Mutations in a nanobody against a glutaredoxin family protein

Target, a glutaredoxin family protein: MKERMETTKVPGENKKHRVLMYAISTCPWCKKAKKFLIDNNIEYEYIDIDLCDEEDQQKIRKDILMRGRQLIYPMIIIDEKIYSNPHEDELMAALES

Starting nanobody, numbered sequentially along the chain: EVQLVESGGGVVQPGGSLRLSCAASGFTIRASDMYWYRQAAGIERELIASILKSGKTFYVDSVKGRFTISRDNSENTMYLQMNSLRAEDTGLYYCTAALESMGRGAYVIELYWGQGTLVTVSS

All structures and binding outcomes here were computed, not measured.

Mutant 1. Carrying F58L/Y107D/V108Q, the binder was predicted to bind far more weakly than the parent sequence. In CDR2, F58 had rested against target E54. In CDR3, V108 had touched target I72, while Y107 lay against target I24, C27 and Y73 and paired its backbone with Y73. No reliable pose emerged, possibly because polar replacements suited these largely hydrophobic loops poorly.

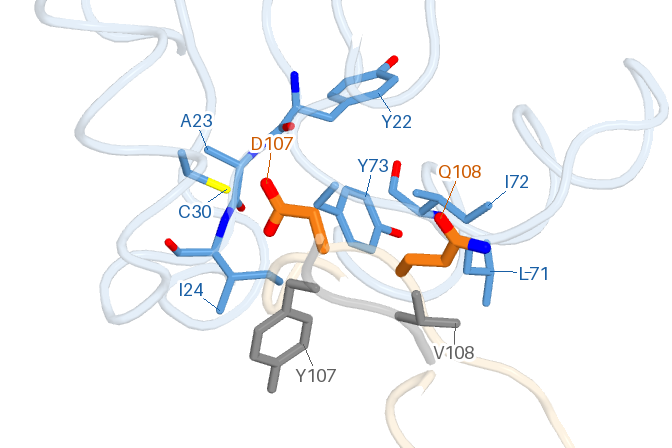
Y107D/V108Q overlaid on the earlier pose near target I24, I72 and Y73, with old side chains gray, new ones orange and target residues blue. The close-ups each come from a single predicted structure, whose polar contacts are dashed; the discussion ignores those that don't recur across predictions.

Mutant 2. Variant G105N/A106G/L111D was predicted to be strongly affinity-lowering. In CDR3, the G105 backbone had hydrogen-bonded to target N85, A106 had leaned on the same residue, and L111 had covered target R61 and L71. The binder could not be placed reliably. Losing nonpolar surface at two positions may have loosened the loop.

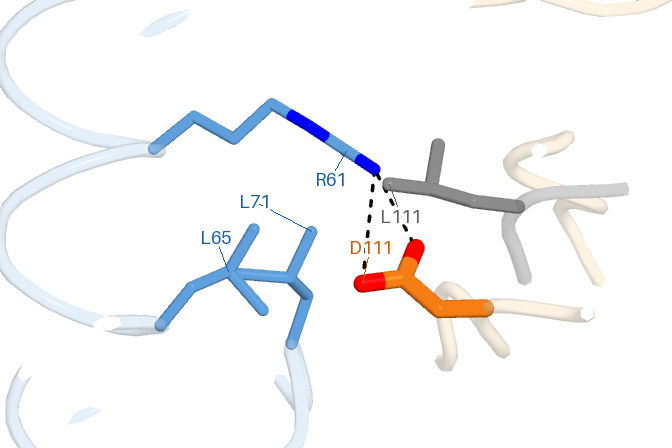
L111D beside target R61, L65 and L71.

Mutant 3. For this binder, F58Y/R104E was roughly binding-neutral in the prediction. Y58 met target E54 much as phenylalanine had, consistent with keeping the ring. R104 in CDR3 had lacked a steady partner, and E104 only grazed target N85. Neither mutation was kept.

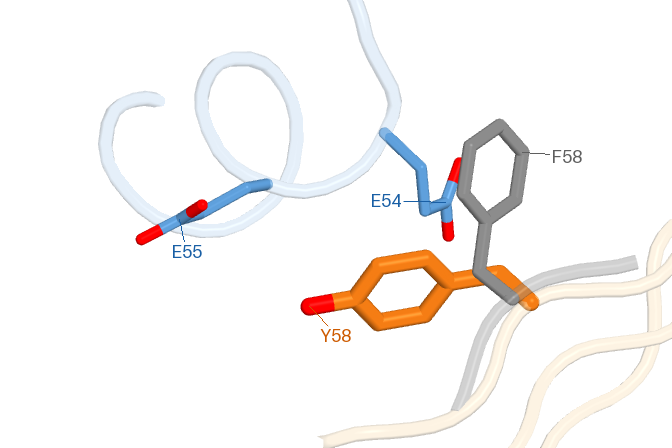
F58Y beside target E54 and E55.

Mutant 4. F58Y/G105N/I109T was flagged as probably far looser than the parent sequence, with no dependable pose predicted. I109 in CDR3 had paired its backbone with target L71 and laid its side chain against target L71 and Y73. Threonine's hydroxyl may have fitted that greasy patch badly, although the mutation was not isolated.

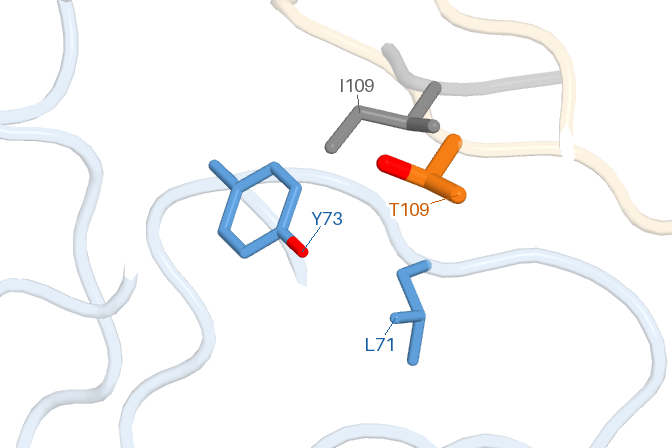
I109T beside target L71 and Y73.

Mutant 5. In models of the complex, S50H/F58N/Y107I bound much less favorably than the parent sequence. S50 in CDR2 had hydrogen-bonded to target E54, which binder F58 also touched. The mutant's placement was uncertain, but crowding at position 50 and the loss of two aromatic rings were plausible costs.

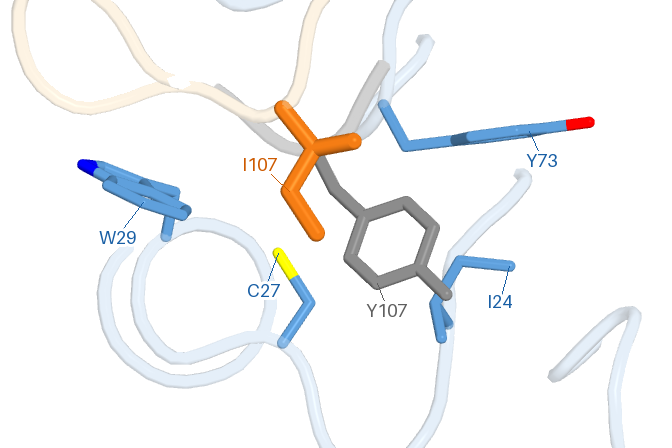
Y107I beside target I24, C27, W29 and Y73.

Mutant 6. Predicted affinity following G105V/Y107V turned out far lower, and no convincing pose formed. Valine may have restricted the backbone that G105 presented to target N85, or been too short to span target I24, C27 and Y73 as Y107 had.

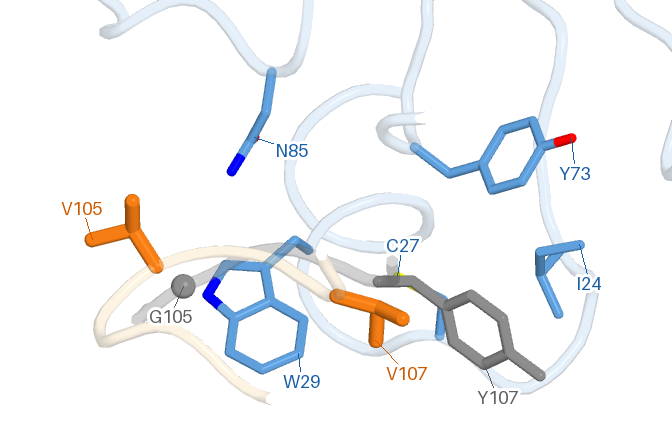
G105V/Y107V beside target I24, C27, Y73 and N85.

Mutant 7. Carrying F58W/G105D/Y107W, the binder was severely impaired in predicted binding and had no trustworthy pose. Positions 58 and 107 stayed aromatic, but tryptophan may have been too bulky against target E54 or the target's I24, C27 and Y73 patch. The new charge near target N85 was another possible cause.

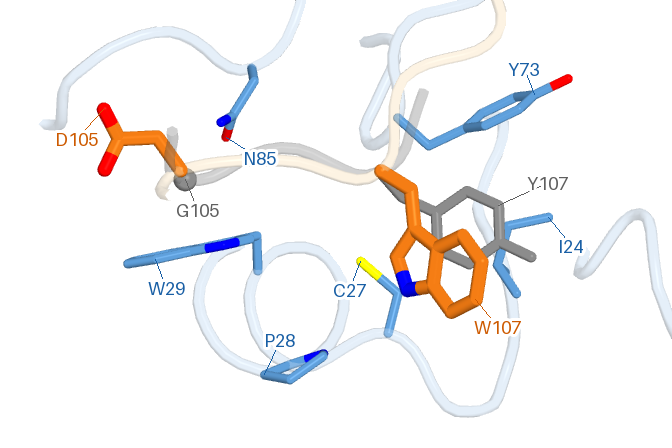
G105D/Y107W beside target I24, C27, W29, Y73 and N85.

Mutant 8. Variant L52K/G103T was predicted to be strongly affinity-enhancing. L52 in CDR2 had only brushed target E54, whereas K52 formed a salt bridge with it and hydrogen-bonded to target Q57. Position 103 in CDR3 had no stable contact before or after, so the lysine's match to this acidic helical surface seemed the likelier cause. Elsewhere, framework Y37 gained a hydrogen bond to target Q58, and binder M102 left target P28. This mutant became the parent sequence.

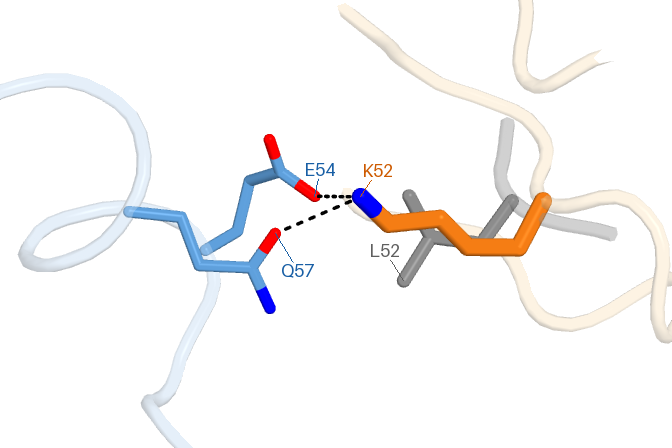
L52K beside target E54 and Q57.

Mutant 9. For this binder, Y35D/Y107F greatly hindered predicted binding and left the pose unresolved. Y35 in CDR1 had hydrogen-bonded to target R61, which the shorter aspartate perhaps could not reach despite its complementary charge. F107 kept the ring and lost only the hydroxyl, but its share of the damage could not be separated.

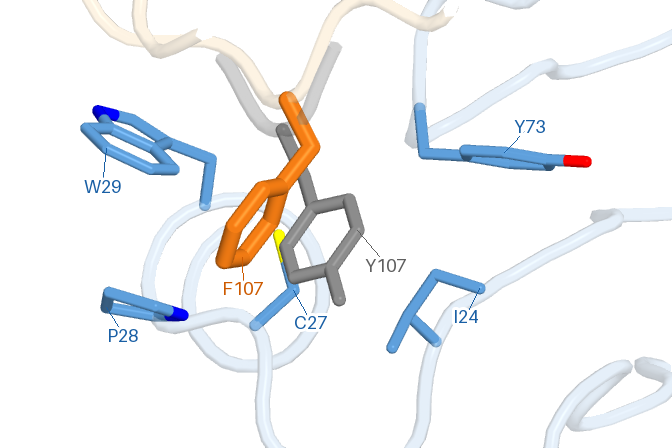
Y107F beside target I24, C27, W29 and Y73.

Mutant 10. F58Y/G105N/L111D was flagged in the prediction as looser than the parent sequence. D111 formed a salt bridge with target R61, but leucine's packing against target R61 and L71 disappeared, as did the bond from binder Y35 to R61. Y58 added a hydrogen bond to target E55, and N105 engaged target W29. These gains apparently did not repay the losses around the arginine.

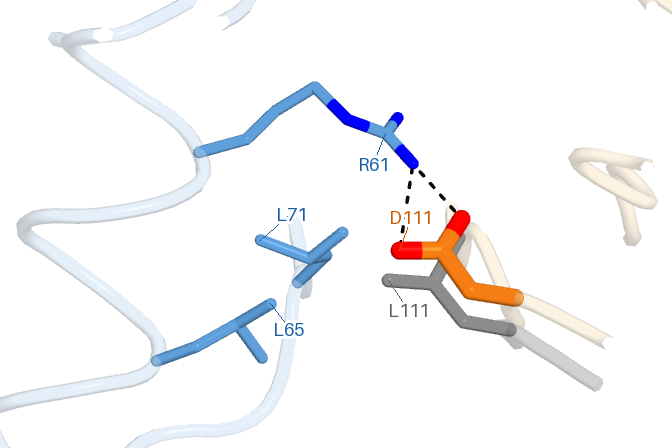
L111D with target R61, L65 and L71.

Mutant 11. In models of the complex, F58Y/L99I/I109V bound more favorably than the parent sequence. Y58 lay against target E54 and E55 as F58 had, and position 99 in CDR3 remained without a steady partner. V109 kept the backbone bond and packing with target L71 but no longer reached target Y73. The contacts did not explain the gain. All three mutations were carried into the new parent sequence.

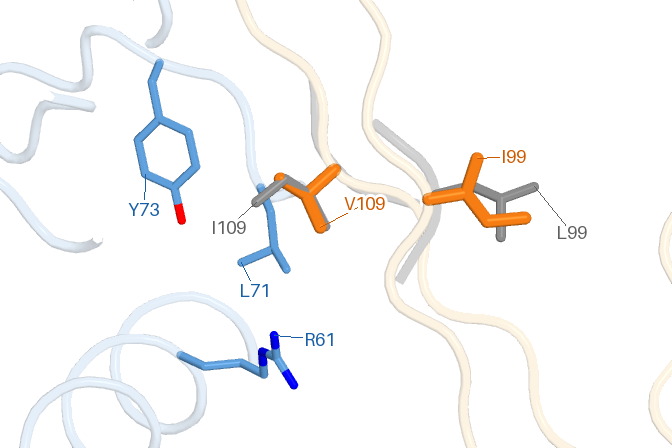
L99I/I109V with target R61, L71 and Y73.

Mutant 12. Predicted affinity following A31K/S54N/G105N turned out essentially unchanged. Positions 31 in CDR1 and 54 in CDR2 made no lasting target contact in either form. The parent's G105 backbone had bonded to target W29 and N85, and N105 kept only the N85 bond. Asparagine seemed tolerable there, but the parent sequence was retained.

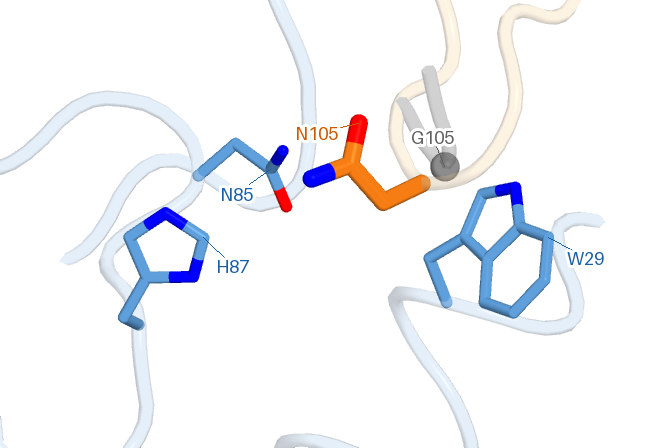
G105N beside target W29, N85 and H87.

Mutant 13. Carrying G105L/L111V, the binder was heavily impaired in computed binding. V111 still touched target R61 but lost target L71, suggesting that valine was too short to bridge them. L105 lost the backbone bond to target W29, which binder R104 picked up, and framework L47 lost contact with target E54. Either mutation could have contributed.

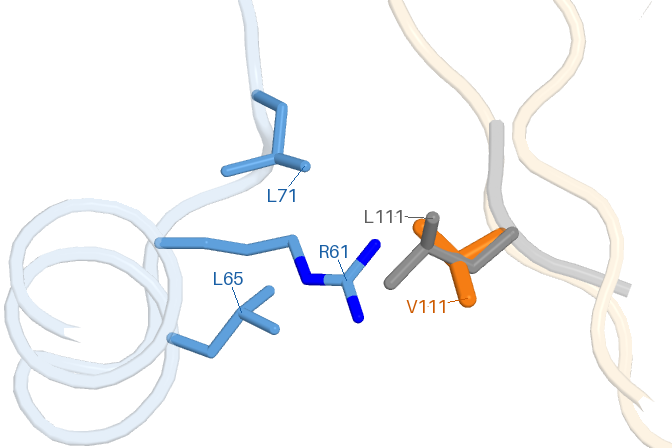
L111V beside target R61, L65 and L71.

Mutant 14. Variant Y58R/R104S/G105D was predicted to be sharply affinity-lowering. R58 only skimmed target D53 and E54, so a ring against target E54 and E55 seemed more useful here than an opposite charge. Binder S50 lost its bond to target E54, and binder L47 left target Q58. The backbone bond to target W29 shifted from position 105 to S104. New contacts from Y35 to target Q57 and V109 to target Y73 apparently did not compensate.

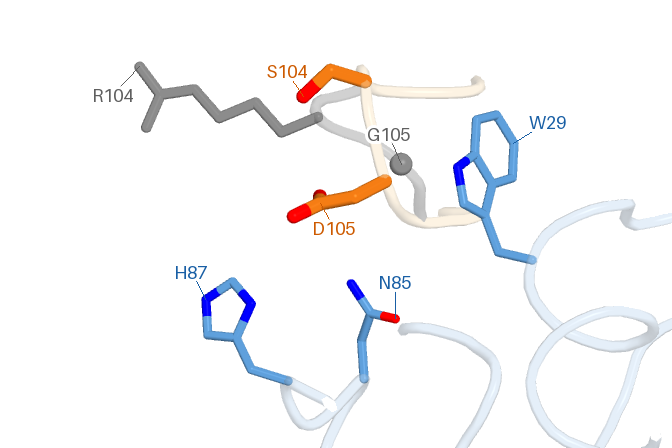
R104S/G105D beside target W29, N85 and H87.

Mutant 15. For this binder, K52L/Y58F greatly hindered modelled binding. Restoring leucine removed the salt bridge to target E54 and the hydrogen bond to target Q57, while F58 kept target E54 but lost E55. In the framework, E44 lost a salt bridge with target K62, and L47 parted from target E54. T103 was still present, supporting K52 as the source of mutant 8's gain without isolating it.

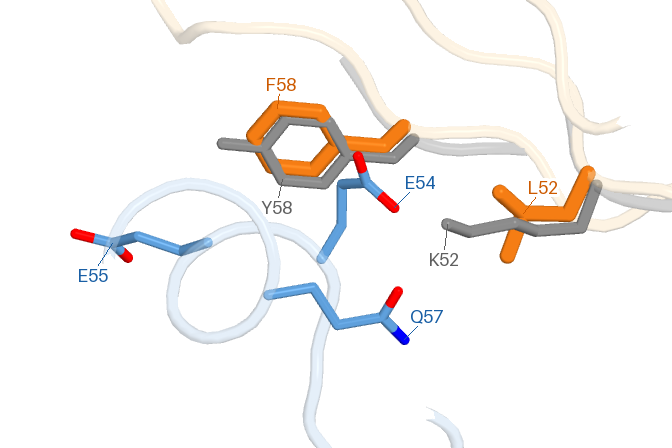
K52L/Y58F beside target E54, E55 and Q57.

Mutant 16. S50R/V109Y was flagged as probably much looser than the parent sequence, with no reliable complex predicted. S50 had bonded to target E54, and V109 had sat against target L71. Both replacements were much larger and may have forced these close contacts apart.

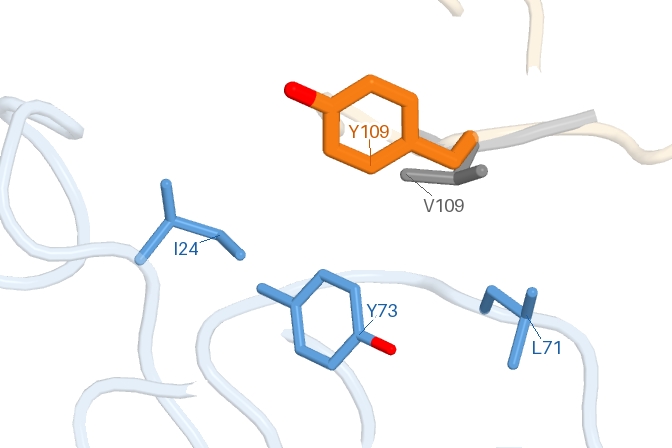
V109Y overlaid on the earlier pose near target I24, L71 and Y73.

Mutant 17. In models of the complex, S54N/G105N/L111D bound less favorably than the parent sequence. Binder N54 found no steady partner, and N105 kept both backbone bonds while adding packing against target W29. As in mutant 10, D111 traded packing against target R61 and L71 for a salt bridge with R61, and binder Y35 lost its bond to that arginine. The other two mutations had been tolerated in mutant 12, which pointed to L111D.

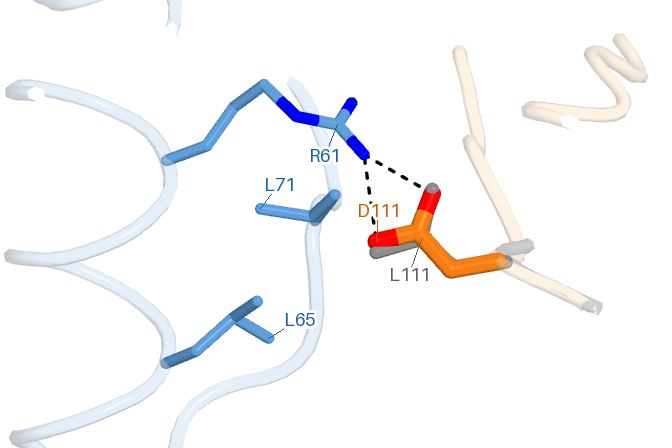
L111D near target R61, L65 and L71.

Mutant 18. Predicted affinity following A106I/V109I turned out far lower, with no credible pose. A106 had nestled against target N85, and V109 against target L71. Earlier parent sequences had accommodated I109, so excess bulk at position 106 was the likelier cause.

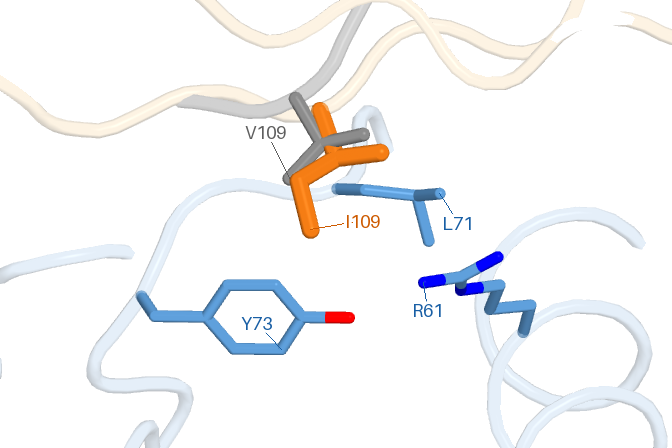
V109I beside target R61, L71 and Y73.

The best design was mutant 11, which carried L52K/F58Y/L99I/G103T/I109V relative to the start. It was predicted to bind far better than the starting nanobody, with a confidently modelled interface.

Final sequence: EVQLVESGGGVVQPGGSLRLSCAASGFTIRASDMYWYRQAAGIERELIASIKKSGKTYYVDSVKGRFTISRDNSENTMYLQMNSLRAEDTGLYYCTAAIESMTRGAYVVELYWGQGTLVTVSS

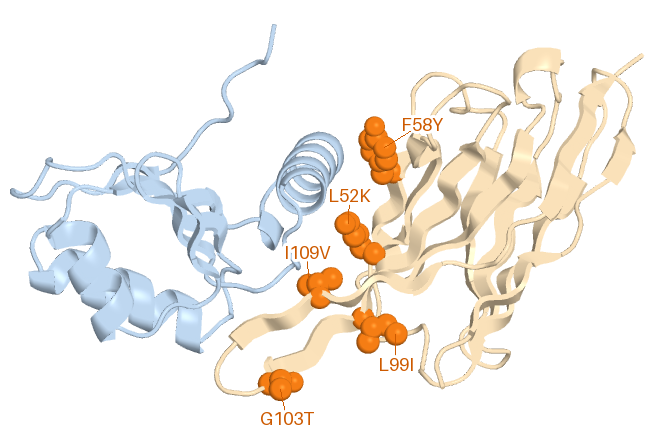
The final complex, with the target pale blue, the binder pale orange and side chains that differ from the start as orange spheres.

Against the target's helical surface, the predictions favored lysine at binder position 52 for target E54 and Q57, a small hydrogen-bonding serine at 50, and tyrosine or phenylalanine at 58. Binder Y35, Y37 and E44 supplied polar partners for target R61, Q58 and K62, respectively, with binder L47 packing alongside.

Along the target's loops, they favored a CDR3 that bonded through its backbone at 105, 107 and 109. Its preferred residues were glycine or asparagine at 105, alanine at 106, tyrosine at 107, compact hydrophobic side chains at 108 and 109, and leucine at 111 to span target R61 and L71. They disfavored added bulk at 50 or 106, loss of the ring at 58, replacement of Y35 or Y107, polar residues at 108 or 109, a large ring at 109, and a shorter or charged residue at 111. Because every mutant combined mutations, these preferences remained inferences.